The starting design was a 68-residue minibinder that lay with its third strand paired against a strand of its target, a type I restriction enzyme R protein N-terminal domain-containing protein (possibly just one domain of it). Nothing was measured at the bench, and all structures and outcomes here came from computational prediction.

Target sequence: MQDLNFPAYDFRLKNSENKVWIFDEIRKKFVVLQPEEWVRQHAIKFLIHEKKYPKSHINVEKQLKVNKVVKRYDIVVFDVDGGIRVLVECKAPNIKINQKTFDQIAQYNMRLGAEYLMVTNGLDHYFCKMDYSEEKYHFLEQVPDFSR

Starting binder sequence: MKFDQFLVKTEKGYPMRISTGPNPKGKPQFVVLVDLDDGSSILMRQPASEVKSLEELVKFADERLERF

Modelled complex:
Amino acid sequence: MQDLNFPAYDFRLKNSENKVWIFDEIRKKFVVLQPEEWVRQHAIKFLIHEKKYPKSHINVEKQLKVNKVVKRYDIVVFDVDGGIRVLVECKAPNIKINQKTFDQIAQYNMRLGAEYLMVTNGLDHYFCKMDYSEEKYHFLEQVPDFSR
Amino acid sequence: MKFDQFLVKTEKGYPMRISTGPNPKGKPQFVVLVDLDDGSSILMRQPASEVKSLEELVKFADERLERF
Repeated sequence: MQDLNFPAYDFRLKNSENKVWIFDEIRKKFVVLQPEEWVRQHAIKFLIHEKKYPKSHINVEKQLKVNKVVKRYDIVVFDVDGGIRVLVECKAPNIKINQKTFDQIAQYNMRLGAEYLMVTNGLDHYFCKMDYSEEKYHFLEQVPDFSR
Repeated sequence: MKFDQFLVKTEKGYPMRISTGPNPKGKPQFVVLVDLDDGSSILMRQPASEVKSLEELVKFADERLERF
């Protein structure tokens, strides 16, 4: 497992079926540990411990309907009013995130109505605030804490 | 990363497997696996600069186990 540009969080692991499994505290089950899953599990801990998001508002690999098409999203965080506060897109660490890739992710996610977008490969982290009135986005240095 | 077997246990008696290696910034760290009764393990990582003895590493592991 590659060390990431996140705090060194603690994780529950097991070996089964000649694979390493990692416990997902949101889905309350072990899942196969792969490079993207390693990033996703760190992003979950980040939201909980660094940004103080309640676990009950965090959903992992949730299916959402966009224009009659069902798609699975890595991490979706709901606000108290049921709107999507933060959407997190996770990539394996060897996947580069450039401006073109970010624009594609951001444009697709405008249809979901999320207030904030985070994109990470575990080494590089990008944050933006969506602006639906002007159909664009603005980079941030960080997503806000949940109480903001 | 390869773990060397050590006869080290937490205060509650869980075996600890301890290894060393660089973090992404090239600084040394301890990588610890605490083996639980159900066949799972807790992975912990601790900067070596923050640990002055094996006893202190065991204490850190015991404290972090309370979160699980």

Binder S41 and L43 made backbone hydrogen bonds with target L13 and F11, respectively, and L43 also rested against target L13 and W38. Target R12 was met by a salt bridge from binder D38, a hydrogen bond from S40 and packing from I42 and F68. Target D10 formed salt bridges with R64 and R67 of the binder's helix and lay against binder M44 and F68.

Further along the strand, binder R45 formed a salt bridge with target D3, packed against target A8 and W38, and hydrogen-bonded to target H42 and the backbone of Y9. Binder P24 and Q29 also touched D3. This design served as the current lead until a candidate improved on it.

With F68->K in place, the binder was predicted to hold the target more loosely. The phenylalanine at the binder's C-terminus had lain against target D10 and R12, whereas the lysine found no lasting partner. A positive charge might seem to suit the aspartate, but the flat ring probably covered this patch better than a flexible chain could. The mutation was dropped.

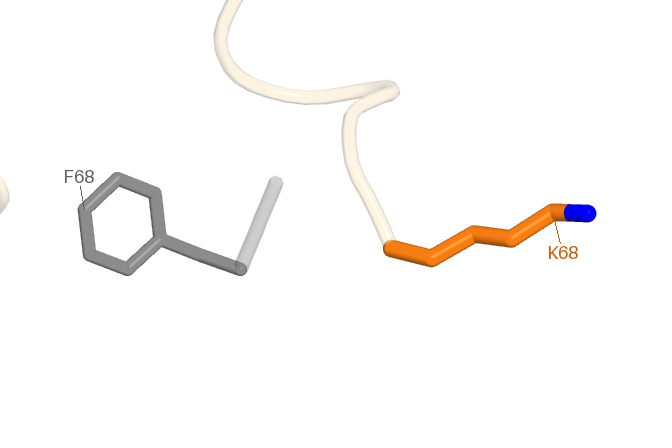
F68->K, with the old binder laid onto the new pose and no target residue near enough to draw; close-ups show the old side chain in gray, the new one in orange and target residues in blue. Each close-up shows one of several predicted models, with close polar atoms joined by dashes; some don't hold up in repeat predictions, and the text doesn't count them.

For S41->G, the computed effect on binding was unfavorable. This position in the binder's third strand kept its backbone hydrogen bond to target L13, but nearby binder L43 lost its packing against target W38. Glycine is flexible and a poor strand former, so it may have loosened the paired segment. Serine stayed.

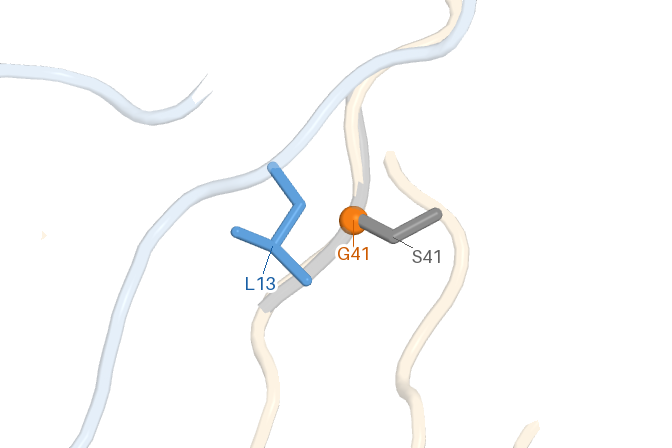
The binder's S41->G mutation beside target L13.

What M44->K did to predicted binding was weaken it greatly. The methionine, also in the third strand, had packed against target D10. With lysine the complex could not be placed reliably, so there were no new contacts to interpret. One possibility is that another positive charge was poorly tolerated where binder R64 and R67 already converged on D10. The candidate was set aside.

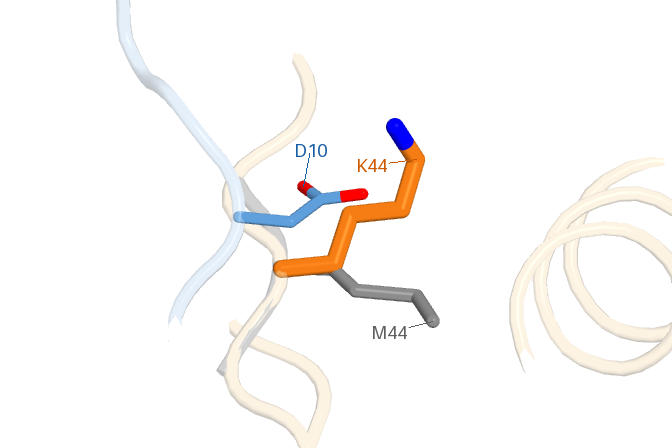
M44->K on the binder, shown with target D10.

The S40->M candidate was expected to lose affinity. At this third-strand position, the serine's hydrogen bond to target R12 gave way to methionine packing against target K14 and F30. Binder G39 gained a backbone hydrogen bond with target N15, but the salt bridge from binder D38 to R12 disappeared. The new contacts apparently did not repay the loss of polar partners for R12, and the lead was unchanged.

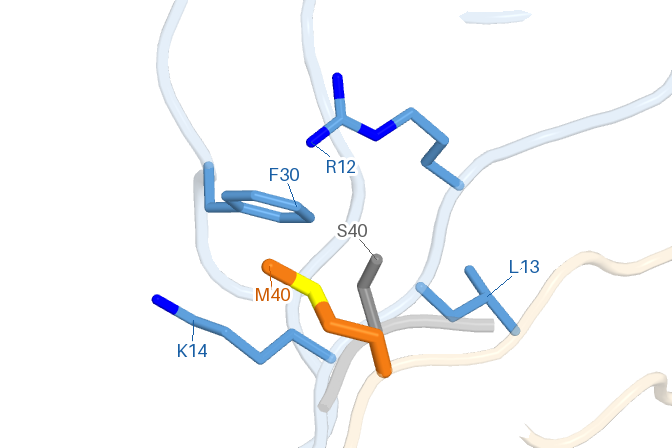
S40->M with target R12, L13, K14 and F30.

Once Q29->R was introduced, the modelled binder held the target more tightly. In the binder's second strand, the glutamine's hydrogen bond to target D3 became a salt bridge. Arginine can donate hydrogen bonds as glutamine does while adding a charge complementary to the aspartate, which likely explains the gain. This candidate became the current lead, and subsequent mutations were made on it.

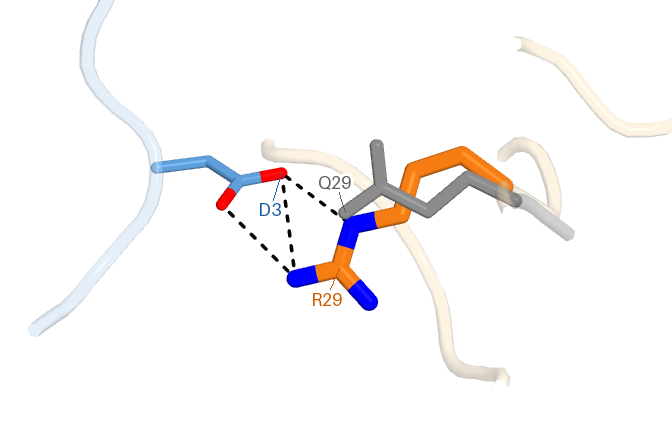
The binder's Q29->R mutation next to target D3.

The predicted effect of R29->E was strongly unfavorable. Glutamate replaced the salt bridge with a negative charge close to target D3. Binder R45 lost its hydrogen bond to the target's Y9 backbone, and both R45 and L43 came off target W38. Binder L43 picked up target M1 and binder F68 picked up target R12, but repulsion at D3 seems to have unsettled this end of the interface. Arginine was retained.

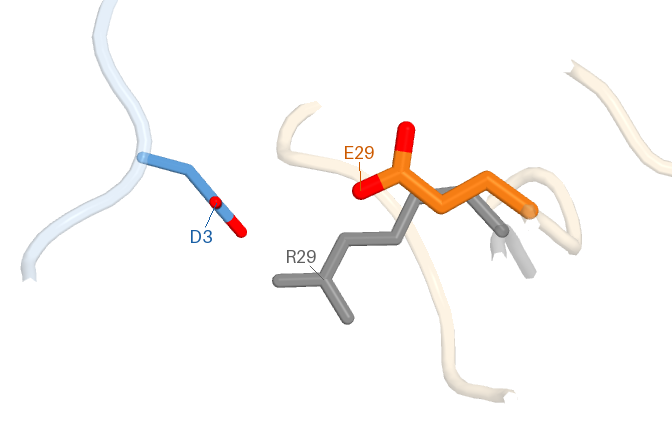
R29->E on the binder, with target D3.

What R64->N did in the model was weaken binding. From the binder's helix, asparagine still hydrogen-bonded to target D10, but the salt bridge was gone. A short, neutral amide was presumably a poorer match for the carboxylate than the long, charged arginine. It was not kept.

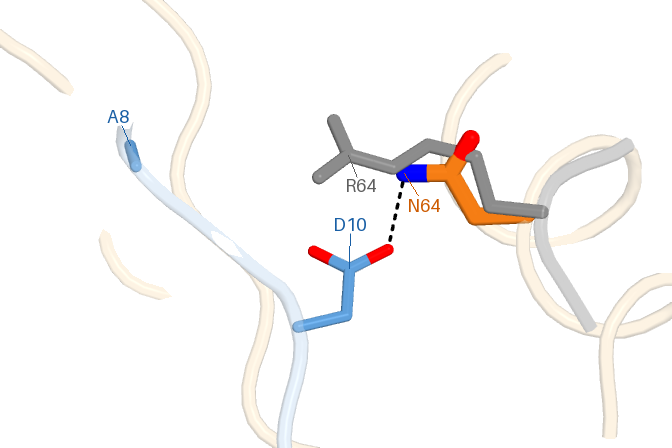
The binder's R64->N mutation near target A8 and D10.

The R64->K candidate was also computed to lose affinity. Lysine preserved the salt bridge to target D10 and packed against that residue too, so the contacts alone did not explain the decline. Arginine's flat guanidinium group can engage a carboxylate in ways that a single amino group cannot, which may have mattered here. The current lead stood.

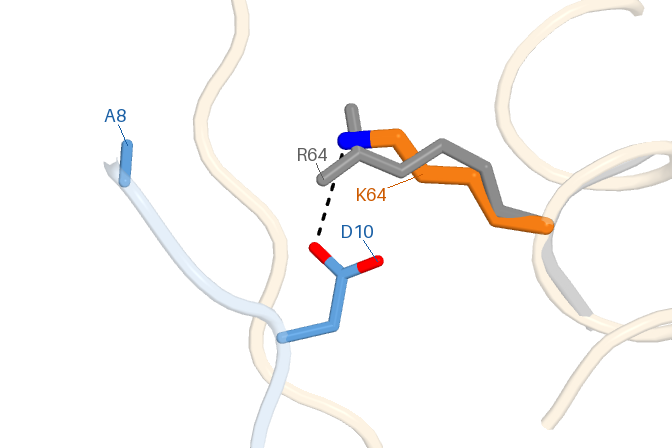
R64->K, drawn with target A8 and D10.

With R64->Q, the binder was predicted to bind more loosely. Glutamine only grazed target D10, where arginine had formed a salt bridge. Its extra length over asparagine did not rescue a neutral amide, in keeping with a preference for arginine's combination of charge and shape. This mutation was discarded too.

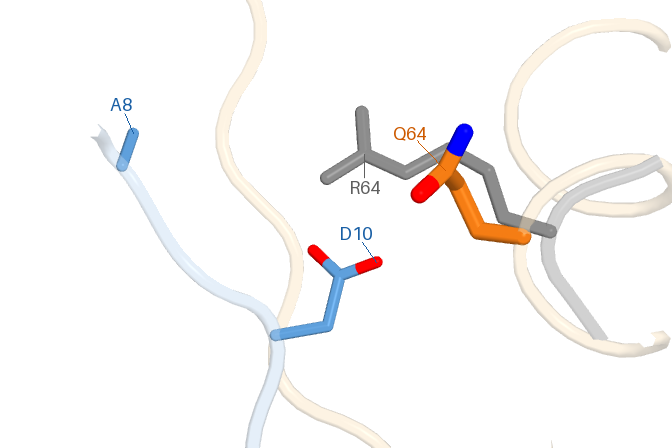
Target A8 and D10 alongside the binder's R64->Q mutation.

For M1->A, the computed effect was about neutral. Neither methionine nor alanine at the binder's N-terminus made a persistent contact with the target, so shortening the side chain had little to disturb. The lead kept its methionine.

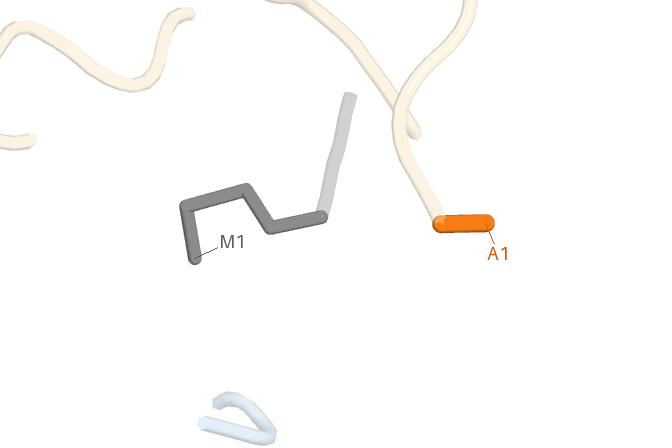
M1->A, with the old binder superimposed on the new pose and no target residue within drawing range.

What R29->P did to predicted binding was weaken it sharply. Proline made no stable contact in place of the arginine's salt bridge, and binder P24 and R45 lost their contacts with target D3 as well, while binder L43 gained one with target M1. Proline lacks both a charge and a backbone NH, so it may have distorted the second strand besides leaving D3 unpaired. It was rejected.

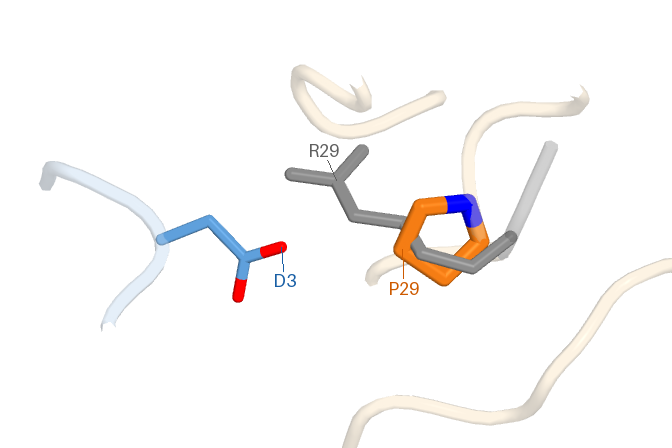
The binder's R29->P mutation shown with target D3.

The R45->W candidate was expected to lose a great deal of affinity. Tryptophan at this third-strand position still packed against target A8 and W38, and it touched target D3. However, the salt bridge to D3 and the hydrogen bonds to target H42 and the Y9 backbone were all lost. Bulk evidently could not stand in for arginine's polar network, and R45 remained.

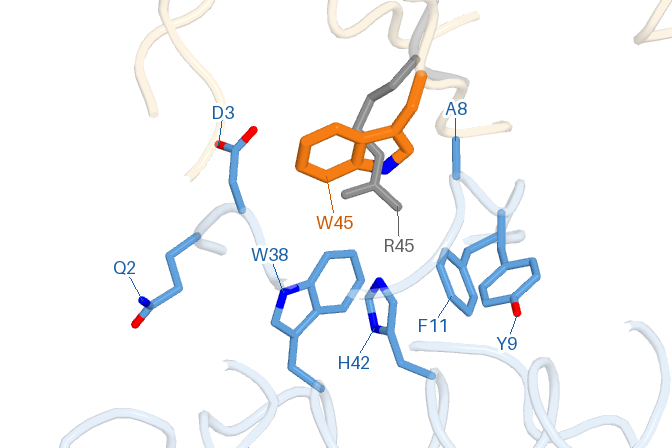
R45->W among target Q2, D3, A8, Y9, F11, W38 and H42.

Once L36->H was made, the modelled binder held the target less tightly. The leucine, in the binder's second strand, had only brushed target R12, and histidine had no consistent contact. The larger changes were indirect: binder I42 came off R12, and binder M44 and F68 came off target D10, although binder R64 gained packing there. Leucine may have helped position those side chains, and it stayed in the lead.

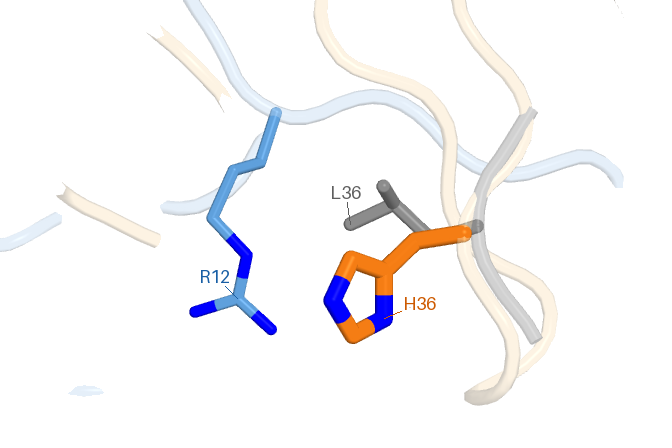
L36->H on the binder, near target R12.

The predicted effect of M44->G was highly unfavorable. Glycine scarcely reached target D10, against which methionine had packed, and binder I42 lost its contact with target R12. Binder L43 and F68 gained packing on target F11, and binder R64 on D10, suggesting a rearrangement around the gap. Taken with the lysine result, this pointed to a need for a sizeable nonpolar side chain at binder position 44. The candidate was not carried forward.

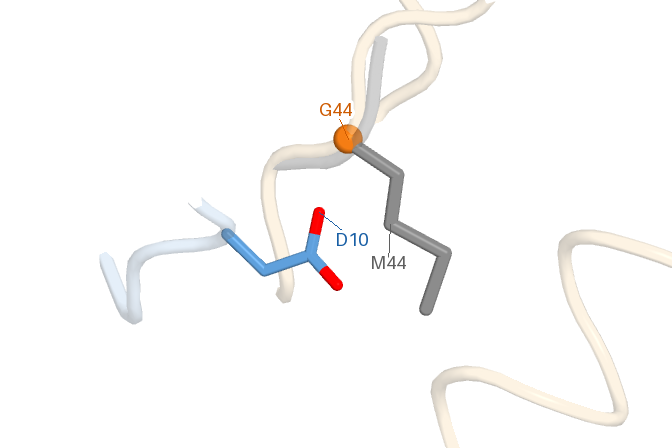
The binder's M44->G mutation with target D10.

What L33->F did to computed binding was leave it essentially as it was. Both side chains at this second-strand position made only glancing contact with target L13. Binder F68 gained packing against target R12 while binder S40 lost it. The larger ring seemed to be tolerated without adding anything, so leucine was kept.

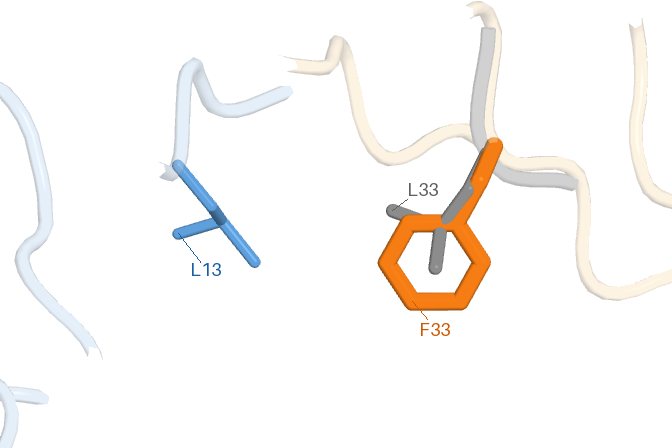
L33->F on the binder, beside target L13.

The R29->K candidate was predicted to lose affinity. Despite its positive charge, lysine did not stay in contact with target D3, and binder R45 lost its own salt bridge to that residue. Binder L43 gained packing against target M1. As at binder position 64, charge alone appeared insufficient, and arginine's reach and hydrogen-bonding geometry probably counted too. The current lead was unchanged.

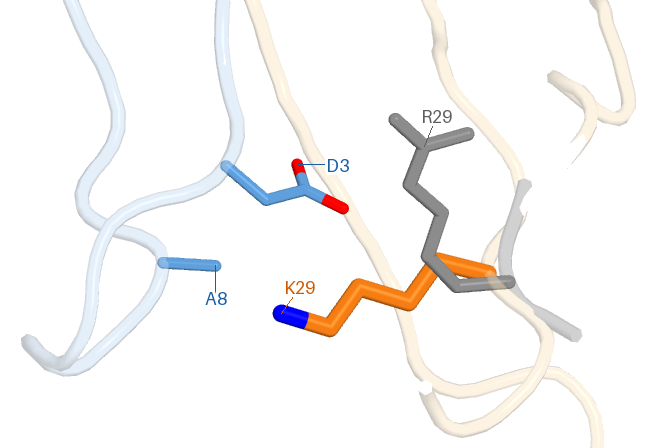
R29->K with target D3 and A8.

With R64->Y, the modelled binder held the target far more loosely. Tyrosine packed against target D10 without a salt bridge, and binder F68 lost its contact with the same residue. The ring may have crowded F68 in addition to removing the charge, which would explain a greater cost than asparagine, lysine or glutamine had carried. Arginine again stayed.

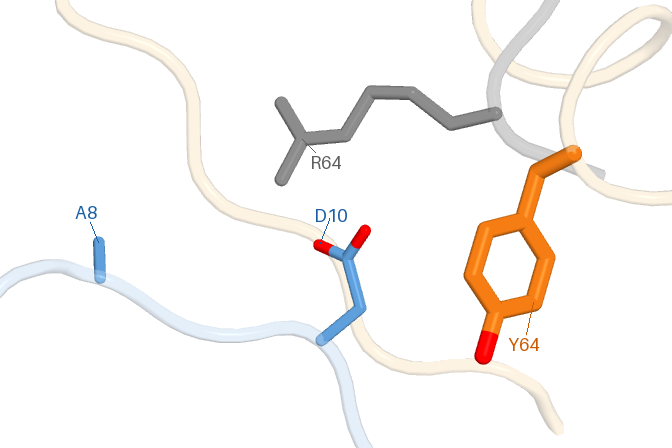
The binder's R64->Y mutation near target A8 and D10.

For P24->L, the computed effect on binding was favorable. Proline in this binder loop had rested against target D3, whereas leucine packed against target N5 and L123. The longer nonpolar side chain likely helped by reaching a hydrophobic partner in L123, while binder R29 and R45 continued to pair with D3. This candidate became the current lead, carrying Q29->R with it.

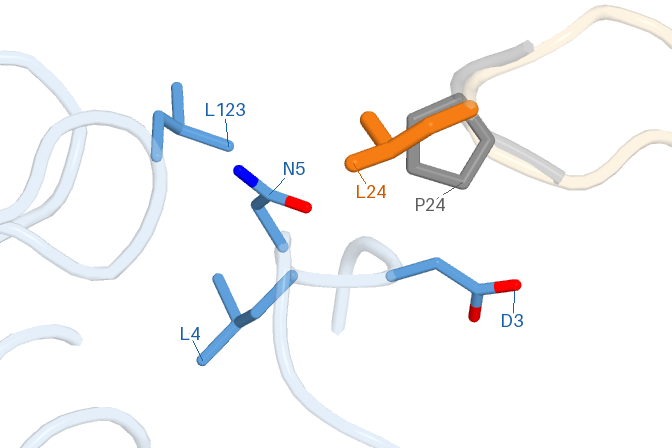
P24->L with target D3, L4, N5 and L123.

What Y14->Q did to predicted binding was leave it about the same. This binder loop position had no lasting contact with the target as either tyrosine or glutamine, consistent with the lack of effect. The mutation was not adopted.

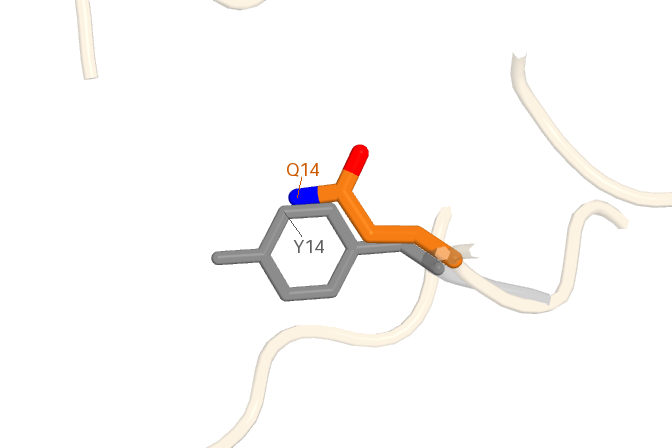
Y14->Q, with the old binder's tyrosine and the new glutamine too far from the target for any of its residues to be drawn.

The best design overall was P24->L/Q29->R. It was predicted to bind far better than the starting design, and its interface was modelled with confidence.

Final binder sequence: MKFDQFLVKTEKGYPMRISTGPNLKGKPRFVVLVDLDDGSSILMRQPASEVKSLEELVKFADERLERF

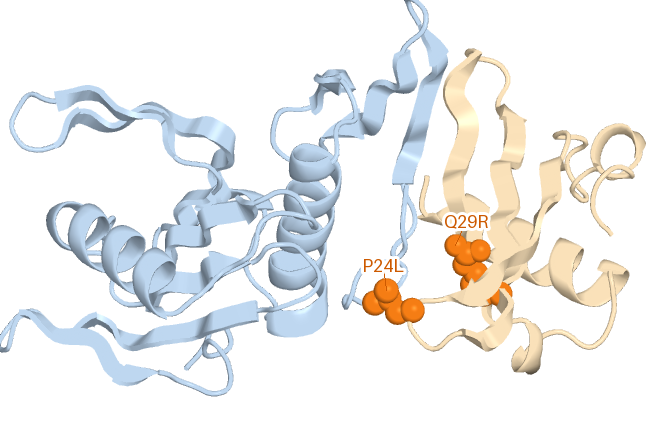
The whole final complex, with the target in pale blue, the binder in pale orange and the side chains that differ from the start as orange spheres.

The predictions favored a binder that paired a strand with target F11 and L13 through positions 43 and 41, and that met the target's acidic residues with arginine. Binder R29 and R45 served target D3, with R45 also hydrogen-bonding to target H42 and the Y9 backbone. Binder R64 and R67 served target D10, although R67 was never varied. Target R12 appeared best matched by an acidic side chain at binder 38 and a small polar one at 40.

Around these polar contacts, the models favored nonpolar packing: leucine at binder 24 against target N5 and L123, methionine at 44 and phenylalanine at 68 against target D10, and leucine at 36 in a likely supporting role. Binder I42 and L43, left untested, covered target R12, L13 and W38.

The predictions argued against a negative charge near target D3, glycine or proline at the strand positions where they were tried, and lysine at binder 44 or 68. They also disfavored replacing the tested arginines, whether with aromatic rings, neutral amides or even lysine. The mutations at binder positions 1, 14 and 33, which had little or no contact with the target, made little computed difference.